Mutating an antibody Fv against a bacterial phosphopantetheine-binding protein

The target is a bacterial phosphopantetheine-binding protein, or possibly one domain of it.

Target sequence: PRTPVEEILTQVWEQVLGIERVGIHDNFFELGGDSLLSIQVIAKAHQAGVQLTPKQMFQHQTIADLATVADTTGAIQAEQGLVVGSLAVRGIEDCLF

Starting heavy and light chains: VH: QVQLVQSGAEVKKPGSSVKVSCKASGGSISSSFVSWVRQAPGQGLEWMGWILPDVRKTNYAQKFQGRVIITADESSNTAYMELNSLKSEDTAVYYCAKEDDDLYSPSDPYDFFLLAIWGQGTMVTVSS VL: DIVLTQTPLSLPVSLGDQASISCRSSQSLLFIDGIYLLHWYLQKPGQSPKLLIYKASDRASGVPDRFSGSGSGTDFTLKISRVEAEDLGVYFCSQGLDHMAPTFGAGTKLELK

Modelled complex:
């Protein structure tokens, strides 16, 4: 994963698909994804501040592509607006949780 | 305003095939789910399948798997449904339907898989 | 597949009556954030189905406010406060939650007594 959104999506796909390591160029449906699993991905991604639709899941079937179109909540979009202690940053890309 | 216009009624013999067209105007089909739904006389609605044309992804109801082929031609903005090995119970009105992309807004961007826009229907009669 | 059970299958009315149509789902239709992917269609005699209500309670463009949808989880209701002649036809509920296997209820025929 190269971005905070890609990191979130990687974790979500690993959890939903039951796969230990998902690459950002892996295809969701080739990894065994289907319609009901995509709903679980959408729900878990939403809980983590990444908004997806079922249509987006079919149009953008890799994490890398999907991350380019996913809408985000204020917490992710406004990283500086997220009220988190200013000193506990473990790499800039990890501060979105 | 998006409109869907379907090809005309057909009378077919058992064992033959039918291909129904669904031409969109006033908006593109490329990034929309386009569904086919049929209704036998006096019966309810039965979803047959959909296509998402830009990625050429199709999905078919299990009942029709192996007999239905849904395609799209983006250059003519037209979807097609072909049903093979016709039987008398395939006599029905066949509808195309698609989502209305204008129902999405910044405050509600979620895809709700909705058949907002319907074609006029195509009667297909299968008889000896 | 998600099964939708509509009741009643036939609903005879007089013009001006209030009408109520139920749709029960075999599983929750909750998507996220309180959004339920349950939709209602009206098919008037000789016409294509037309979207009436989406997301359980949102009226489609041009649908009069005498139509209202409600419900949550597995139980949904369509109400017509004062039936007019143009409201006669068959009402179908539909779910969009499982978009690889969308399904319809069997329909409720609203007809004159």
């Amino acid at each position: 994963p190269r971005t905070p959104v890609e990191e979130i999506l990687t974790q979500v796909w690993e959890q939903v698909l039951g796969i230990e390591r998902v690459g950002i160029h892996d295809n969701f449906f080739e990894l065994g994804g289907d319609s009901l699993l995509s709903i679980q991905v959408i729900a878990k991604a939403h809980q983590a501040g990444v908004q997806l639709t079922p249509k987006q899941m079919f149009q953008h079937q890799t994490i890398a592509d999907l991350a380019t179109v996913a809408d985000t909540t204020g917490a992710i979009q406004a990283e500086q607006g997220l009220v988190v202690g200013s000193l506990a940053v473990r790499g800039i890309e990890d501060c979105l949780f | 305003q998006v409109q869907l216009v379907q090809s005309g009624a057909e009378v077919k013999k058992p064992g033959s095939s039918v291909k129904v067209s669904c031409k969109a105007s006033g908006g593109s089909i490329s990034s929309s789910f386009v569904s086919w739904v049929r209704q036998a006389p006096g019966q309810g609605l039965e979803w047959m399948g959909w296509i998402l044309p830009d990625v050429r992804k199709t999905n078919y109801a299990q009942k029709f798997q192996g007999r239905v082929i849904i395609t799209a031609d983006e250059s003519s903005n037209t979807a097609y449904m072909e049903l093979n090995s016709l039987k008398s119970e395939d006599t029905a009105v066949y509808y195309c339907a698609k989502e209305d992309d204008d129902l999405y807004s910044p405050s509600d961007p979620y895809d709700f898989f909705l058949l907002a826009i319907w074609g006029q229907g195509t009667m297909v009669t299968v008889s000896s | 597949d998600i099964v939708l059970t509509q009741t009643p299958l036939s609903l005879p009315v007089s013009l001006g009556d209030q009408a109520s149509i139920s749709c029960r789902s075999s599983q929750s239709l909750l998507f996220i954030d309180g959004i339920y992917l349950l939709h209602w269609y009206l098919q008037k005699p000789g016409q294509s189905p037309k979207l009436l209500i989406y997301k359980a309670s949102d009226r489609a463009s041009g649908v009069p406010d005498r139509f209202s949808g409600s419900g949550s989880g597995t139980d949904f209701t369509l109400k017509i406060s004062r039936v007019e002649a143009e409201d006669l036809g068959v009402y179908f509920c539909s779910q969009g939650l499982d978009h690889m296997a969308p399904t319809f209820g069997a329909g409720t025929k609203l007809e004159l007594k």

The site is largely helical, taking in Phe29, the stretch from Asp34 to His46, and another from Gln51 to Gln61. Numbering is sequential along each chain; antibody residues are marked heavy or light, and all others are the target's. Every structure and binding outcome here is computed, and none is measured. Each mutant is made from and compared with the reference, the best design so far.

1. Q: What is the expected outcome of heavy Asp101→Arg with light Phe31→Trp? A: Binding is likely much impaired. Heavy Asp101 forms a salt bridge with Lys55, and light Phe31 rests on Ile39 and Ile42, but the mutant cannot be placed reliably. Arginine may repel the lysine, or tryptophan may crowd the isoleucines. Neither is kept.

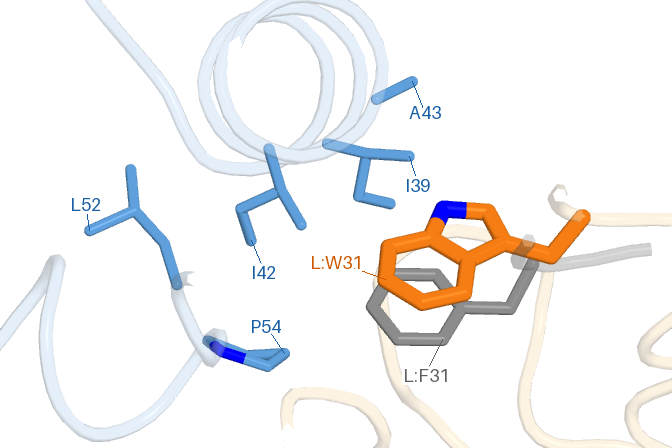
Light Phe31→Trp near Ile39, Ile42 and Pro54, with the old side chain gray, the new one orange and target residues blue. Throughout, dashed lines are the polar contacts of just the one model drawn; the text counts only contacts that most of the models share.

2. Q: In what direction, if any, do heavy Lys57→Ile and heavy Asp102→Ser move predicted binding? A: It stays put. Isoleucine lies against Phe58 as lysine does, suggesting that this contact needs carbon atoms more than charge. Heavy position 102 makes no lasting contact either way. The reference stands.

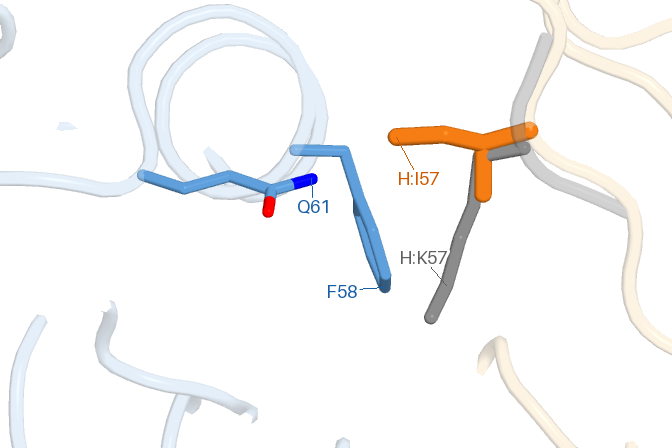
Heavy Lys57→Ile with Phe58 and Gln61.

3. Q: What is the predicted consequence of heavy Leu52→Met with heavy Asp54→Glu? A: Decline. Methionine keeps the Phe58 contact and reaches Gln59, but the longer glutamate loses aspartate's hydrogen bond to Gln59. Heavy Phe112 gains Pro54, while heavy Asp101 loses its Lys55 salt bridge and heavy Asp111 its packing on Thr53 and Lys55. These losses may explain the drop, and both mutations are discarded.

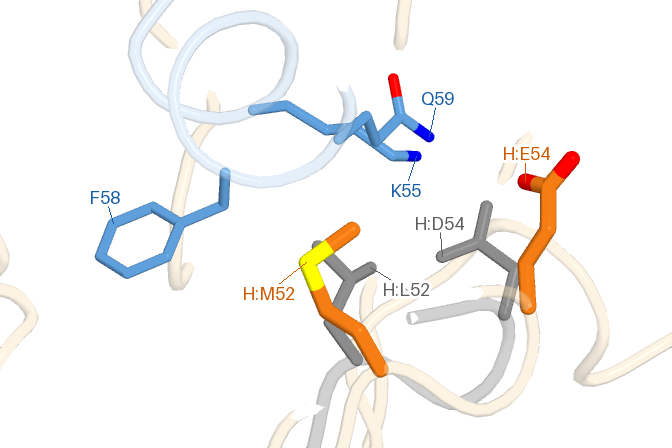
Heavy Leu52→Met and heavy Asp54→Glu with Lys55, Phe58 and Gln59.

4. Q: Is predicted binding tighter or looser after heavy Ser31→Asn? A: Neither, really. The backbone hydrogen bond to Lys55 persists, and the new amide bonds to Gln59. Heavy Leu52 also meets Lys55, and heavy Tyr110 meets the target's Leu52. The new bond may merely replace one with water, and serine stays.

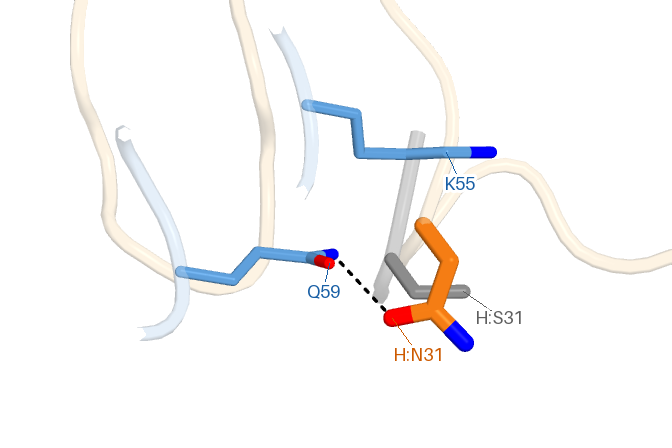
Heavy Ser31→Asn with Lys55 and Gln59.

5. Q: What does light Ile32→Leu do to modelled binding? A: Nothing notable. Both isomers cover Ala43 and His46, so branching seems to matter little here. Some contacts elsewhere lapse, including light Asp98's hydrogen bond to Ser35, without evident cost. Isoleucine remains.

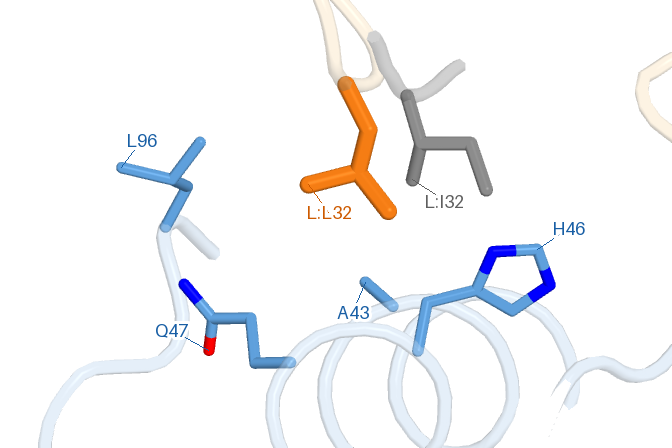
Light Ile32→Leu with Ala43 and His46.

6. Q: Is light Met100→Gln good or bad news for predicted binding? A: Good news: it rises. Glutamine gives up methionine's contact with Phe29 but still sits against Asp34, Ser35 and Phe58. Its main chain stays bonded to Ser35, and its amide adds a hydrogen bond to that residue's backbone, which methionine cannot match. This plausibly outweighs packing lost by heavy Asp111 on Thr53 and light His99 on Ser35. The mutant becomes the reference.

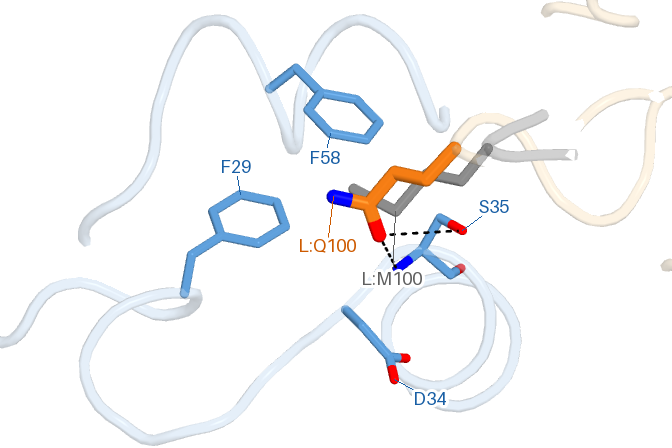
Light Met100→Gln with Phe29, Asp34, Ser35 and Phe58.

7. Q: How are heavy Val55→Leu and heavy Pro109→Ile expected to affect binding? A: It is likely much impaired. Leucine meets Gln59 as valine does, and isoleucine only grazes Thr53 and the target's Leu52. However, the antibody shifts, heavy Asp54 loses its bond to Gln59, and light His99 moves from Pro54 to Ser35. Extra bulk or the loss of proline's rigidity could be responsible. Neither mutation is retained.

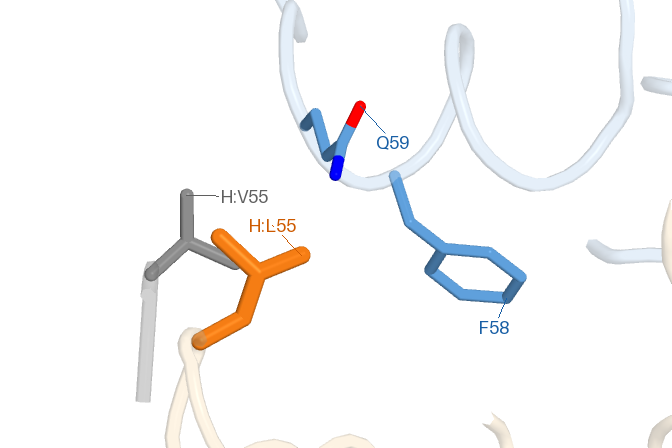
Heavy Val55→Leu with Phe58 and Gln59.

8. Q: Which way, if any, do heavy Ser31→Asn and heavy Glu99→Asp move computed binding? A: It stays about level. Asparagine again bonds to Gln59, and aspartate, though shorter than glutamate, preserves the salt bridge with Lys55. Heavy Asp111 regains Thr53, but the reference is unchanged.

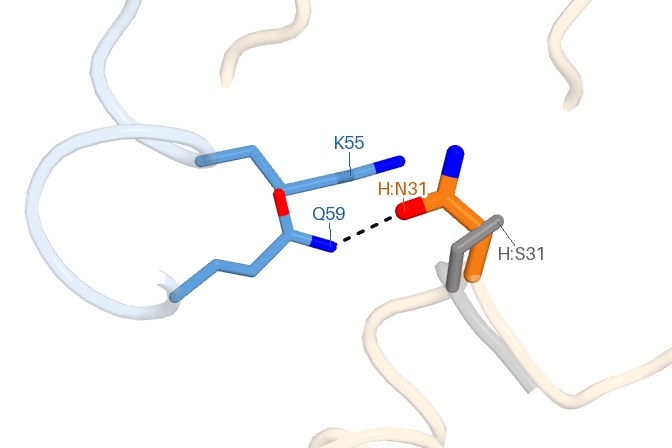
Heavy Ser31→Asn with Lys55 and Gln59.

9. Q: What effect is predicted for heavy Ser31→Lys? A: None. The hydrogen bond to Lys55 comes from the antibody's main chain, which may be why serine, asparagine and lysine all serve. Lysine adds no contact and is not adopted.

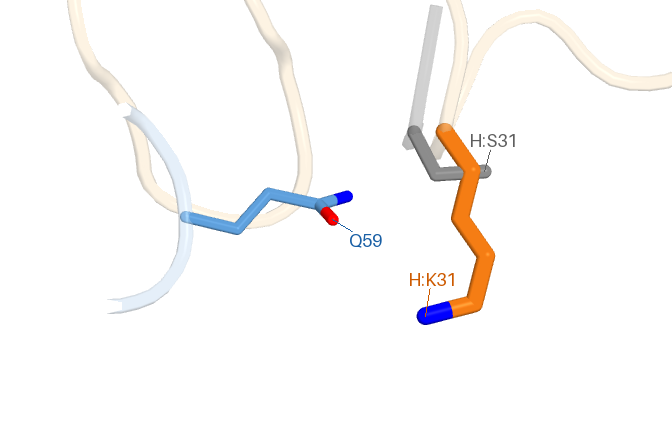
Heavy Ser31→Lys with Gln59.

10. Q: Tighter or looser predicted binding after heavy Asn59→Ala with light Phe31→Ser? A: Much looser, and no trustworthy pose emerges. Heavy Asn59 only brushes Phe58, whereas light Phe31 covers Ile39 and Ile42, which a small polar serine could hardly do. That makes the lost ring the likelier cause, though it is not tested alone. Both mutations are dropped.

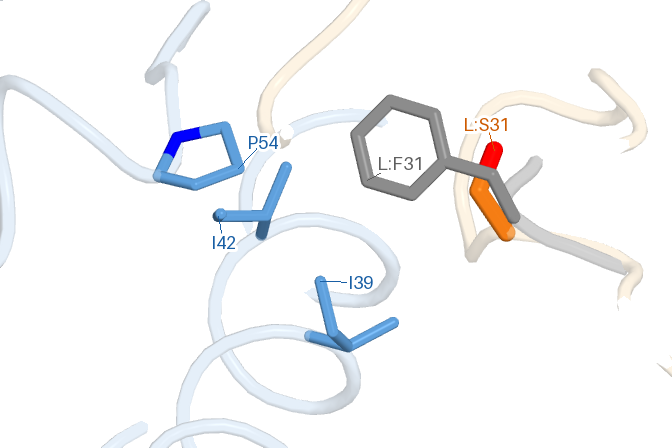
Light Phe31→Ser, laid onto the earlier design's pose, with Ile39, Ile42 and Pro54.

11. Q: What do heavy Ser31→Asn and heavy Asp54→Asn do to modelled binding? A: They strengthen it. Heavy Asn31 bonds to Gln59, while heavy Asn54 barely reaches that residue, giving up aspartate's hydrogen bond. Heavy Asp111 gains a bond to Thr53. Since heavy Ser31→Asn is neutral in earlier mutants, removing the neighboring charge may help, alone or in concert with it. The pair enters the reference.

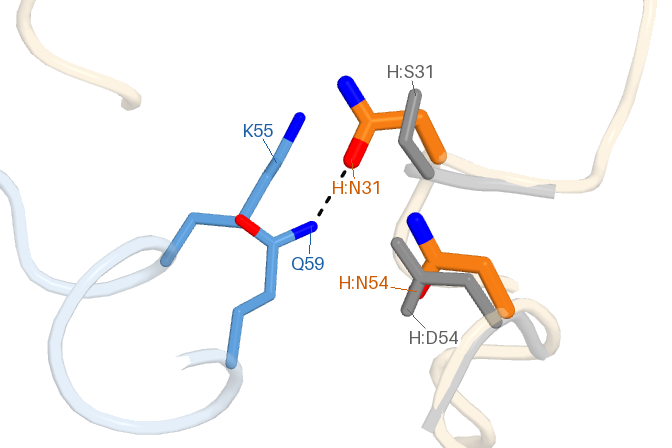
Heavy Ser31→Asn and heavy Asp54→Asn with Lys55 and Gln59.

12. Q: Are heavy Phe33→Trp and light Ala101→Lys good or bad news for predicted binding? A: Good news: it improves. The larger ring stays on Lys55 and trades Phe58 for Pro54, while light position 101 has no stable contact before or after. Heavy Tyr110 and light Ile32 close onto Ile42, and light His99 onto Ser35, though heavy Leu52 leaves Gln59. Better nonpolar packing is a plausible reason, but the credit cannot be divided. Both mutations carry forward.

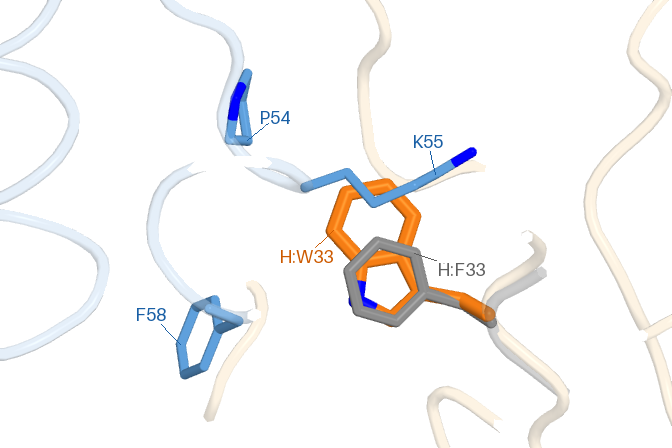
Heavy Phe33→Trp with Pro54, Lys55 and Phe58.

13. Q: What outcome is expected from heavy Glu99→Asp with heavy Leu114→Val? A: Binding is likely comparable to the reference. The Lys55 salt bridge survives, and neither residue at heavy position 114 steadily engages the target. Heavy Tyr110 slips off Ile42 with little apparent penalty. Neither mutation is taken up.

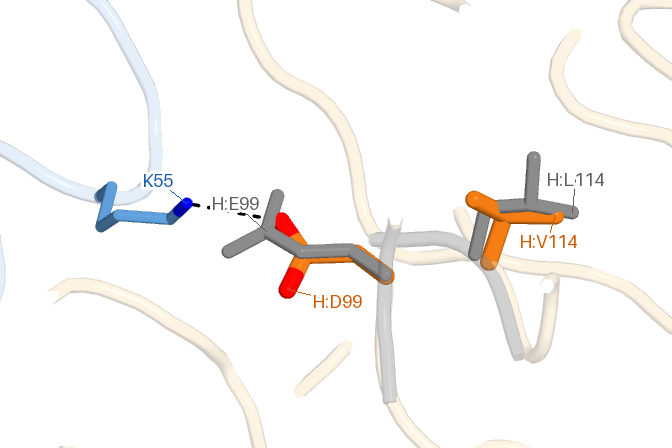
Heavy Glu99→Asp and heavy Leu114→Val with Lys55.

14. Q: In what direction, if any, does heavy Glu99→Asp alone move predicted binding? A: It stays put. Either acid pairs with Lys55, so side-chain length appears unimportant. Heavy Asp101 gains a salt bridge to that lysine, while light Gln100 loses its main-chain bond to Ser35, perhaps an even trade. Glutamate stays.

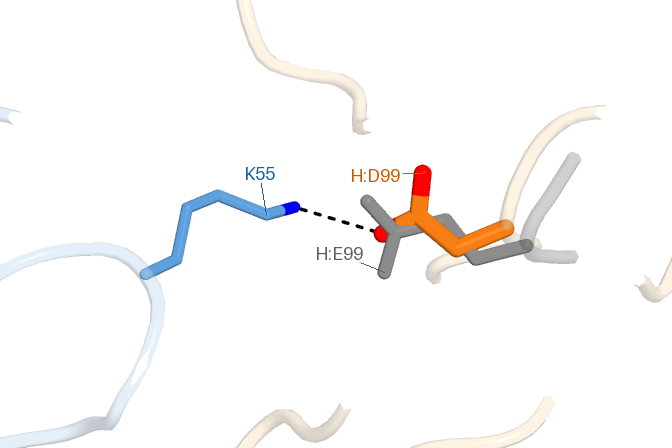
Heavy Glu99→Asp with Lys55.

15. Q: What is the computed consequence of heavy Asn31→Ser with light Asp33→Asn? A: Decline. Serine keeps the backbone bond to Lys55 but loses the bond to Gln59, which may matter more now that heavy position 54 has changed. Light position 33 only skims His46 either way, though losing its charge could also contribute. The reference holds.

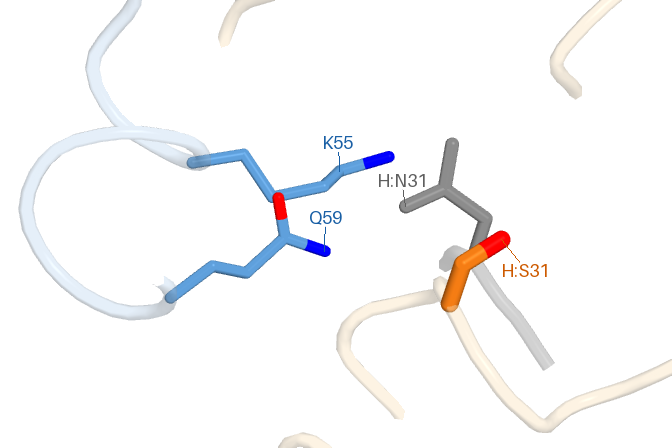
Heavy Asn31→Ser with Lys55 and Gln59.

16. Q: Is binding predicted to be tighter or looser after heavy Pro109→Leu with light Leu97→Phe? A: Looser. Leucine keeps proline's contact with Gln51 and reaches Gln77, and phenylalanine occupies the same spot on Leu36 and Ile39. Yet the pose moves and heavy Tyr110 leaves Ile42. Both mutants lacking this proline shift, suggesting that it steadies the loop, though each carries another mutation. The pair is discarded.

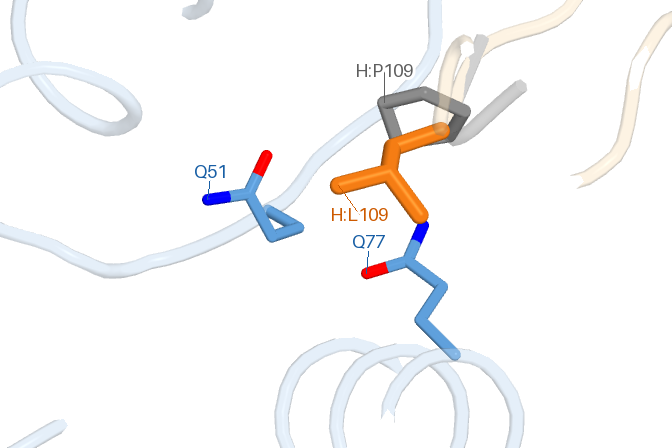
Heavy Pro109→Leu with Gln51 and Gln77, the old binder laid onto the new pose.

17. Q: What do heavy Asn31→Phe and light Ile32→Val do to modelled binding? A: They weaken it greatly, leaving no dependable pose. Phenylalanine cannot make asparagine's bond to Gln59 and may be too bulky, while valine offers less surface to Ile42 and Ala43 than isoleucine. Either could be responsible, and neither is kept.

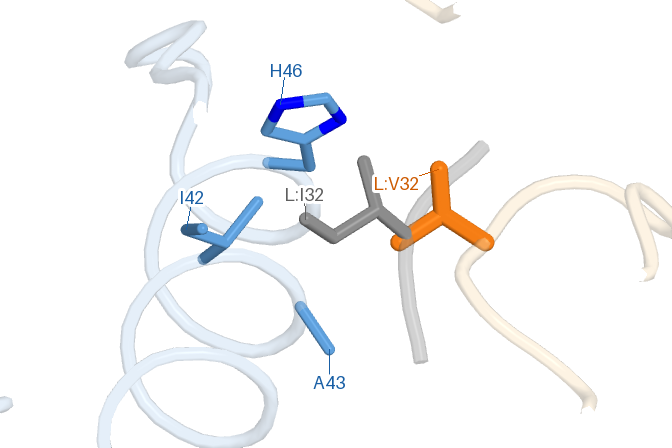
Light Ile32→Val with Ile42, Ala43 and His46.

The best design is mutant 12, carrying heavy Ser31→Asn, Phe33→Trp and Asp54→Asn, and light Met100→Gln and Ala101→Lys. It is predicted to bind far better than the start. Its interface is confidently modelled, and in that model heavy Asn54 does hydrogen-bond to Gln59.

Final heavy and light chains: VH: QVQLVQSGAEVKKPGSSVKVSCKASGGSISNSWVSWVRQAPGQGLEWMGWILPNVRKTNYAQKFQGRVIITADESSNTAYMELNSLKSEDTAVYYCAKEDDDLYSPSDPYDFFLLAIWGQGTMVTVSS VL: DIVLTQTPLSLPVSLGDQASISCRSSQSLLFIDGIYLLHWYLQKPGQSPKLLIYKASDRASGVPDRFSGSGSGTDFTLKISRVEAEDLGVYFCSQGLDHQKPTFGAGTKLELK

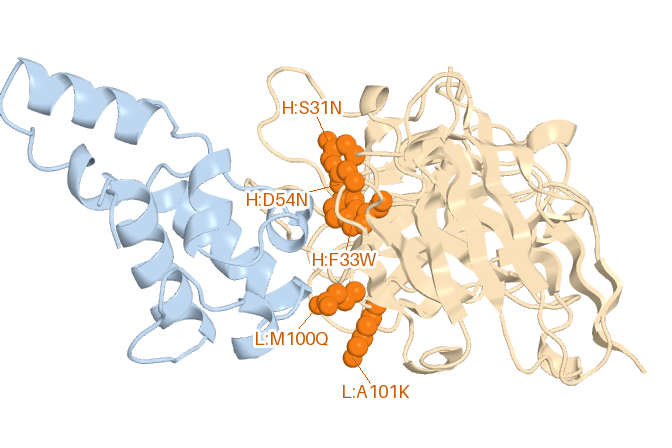
The final complex, target pale blue and binder pale orange, with side chains that differ from the start as orange spheres.

What does this target want? Around Lys55, the predictions favor an acid of either length at heavy 99, with heavy Asp111 bonding to the lysine's backbone and to Thr53. They favor amides at light 100 for Ser35 and, together, at heavy 31 and 54 for Gln59. Nonpolar surfaces are covered by heavy Trp33 on Pro54, heavy Trp50 on Phe58, heavy Tyr110 on Ile42 and His46, and light Phe31, Ile32 and Leu97 along the helix from Leu36 to Ala43.

The predictions argue against reversing the charge of heavy Asp101, replacing light Phe31 or heavy Pro109, lengthening heavy 54 or 55, putting phenylalanine at heavy 31, and shrinking light Ile32. Each warning comes from paired mutations, so the individual culprits remain uncertain.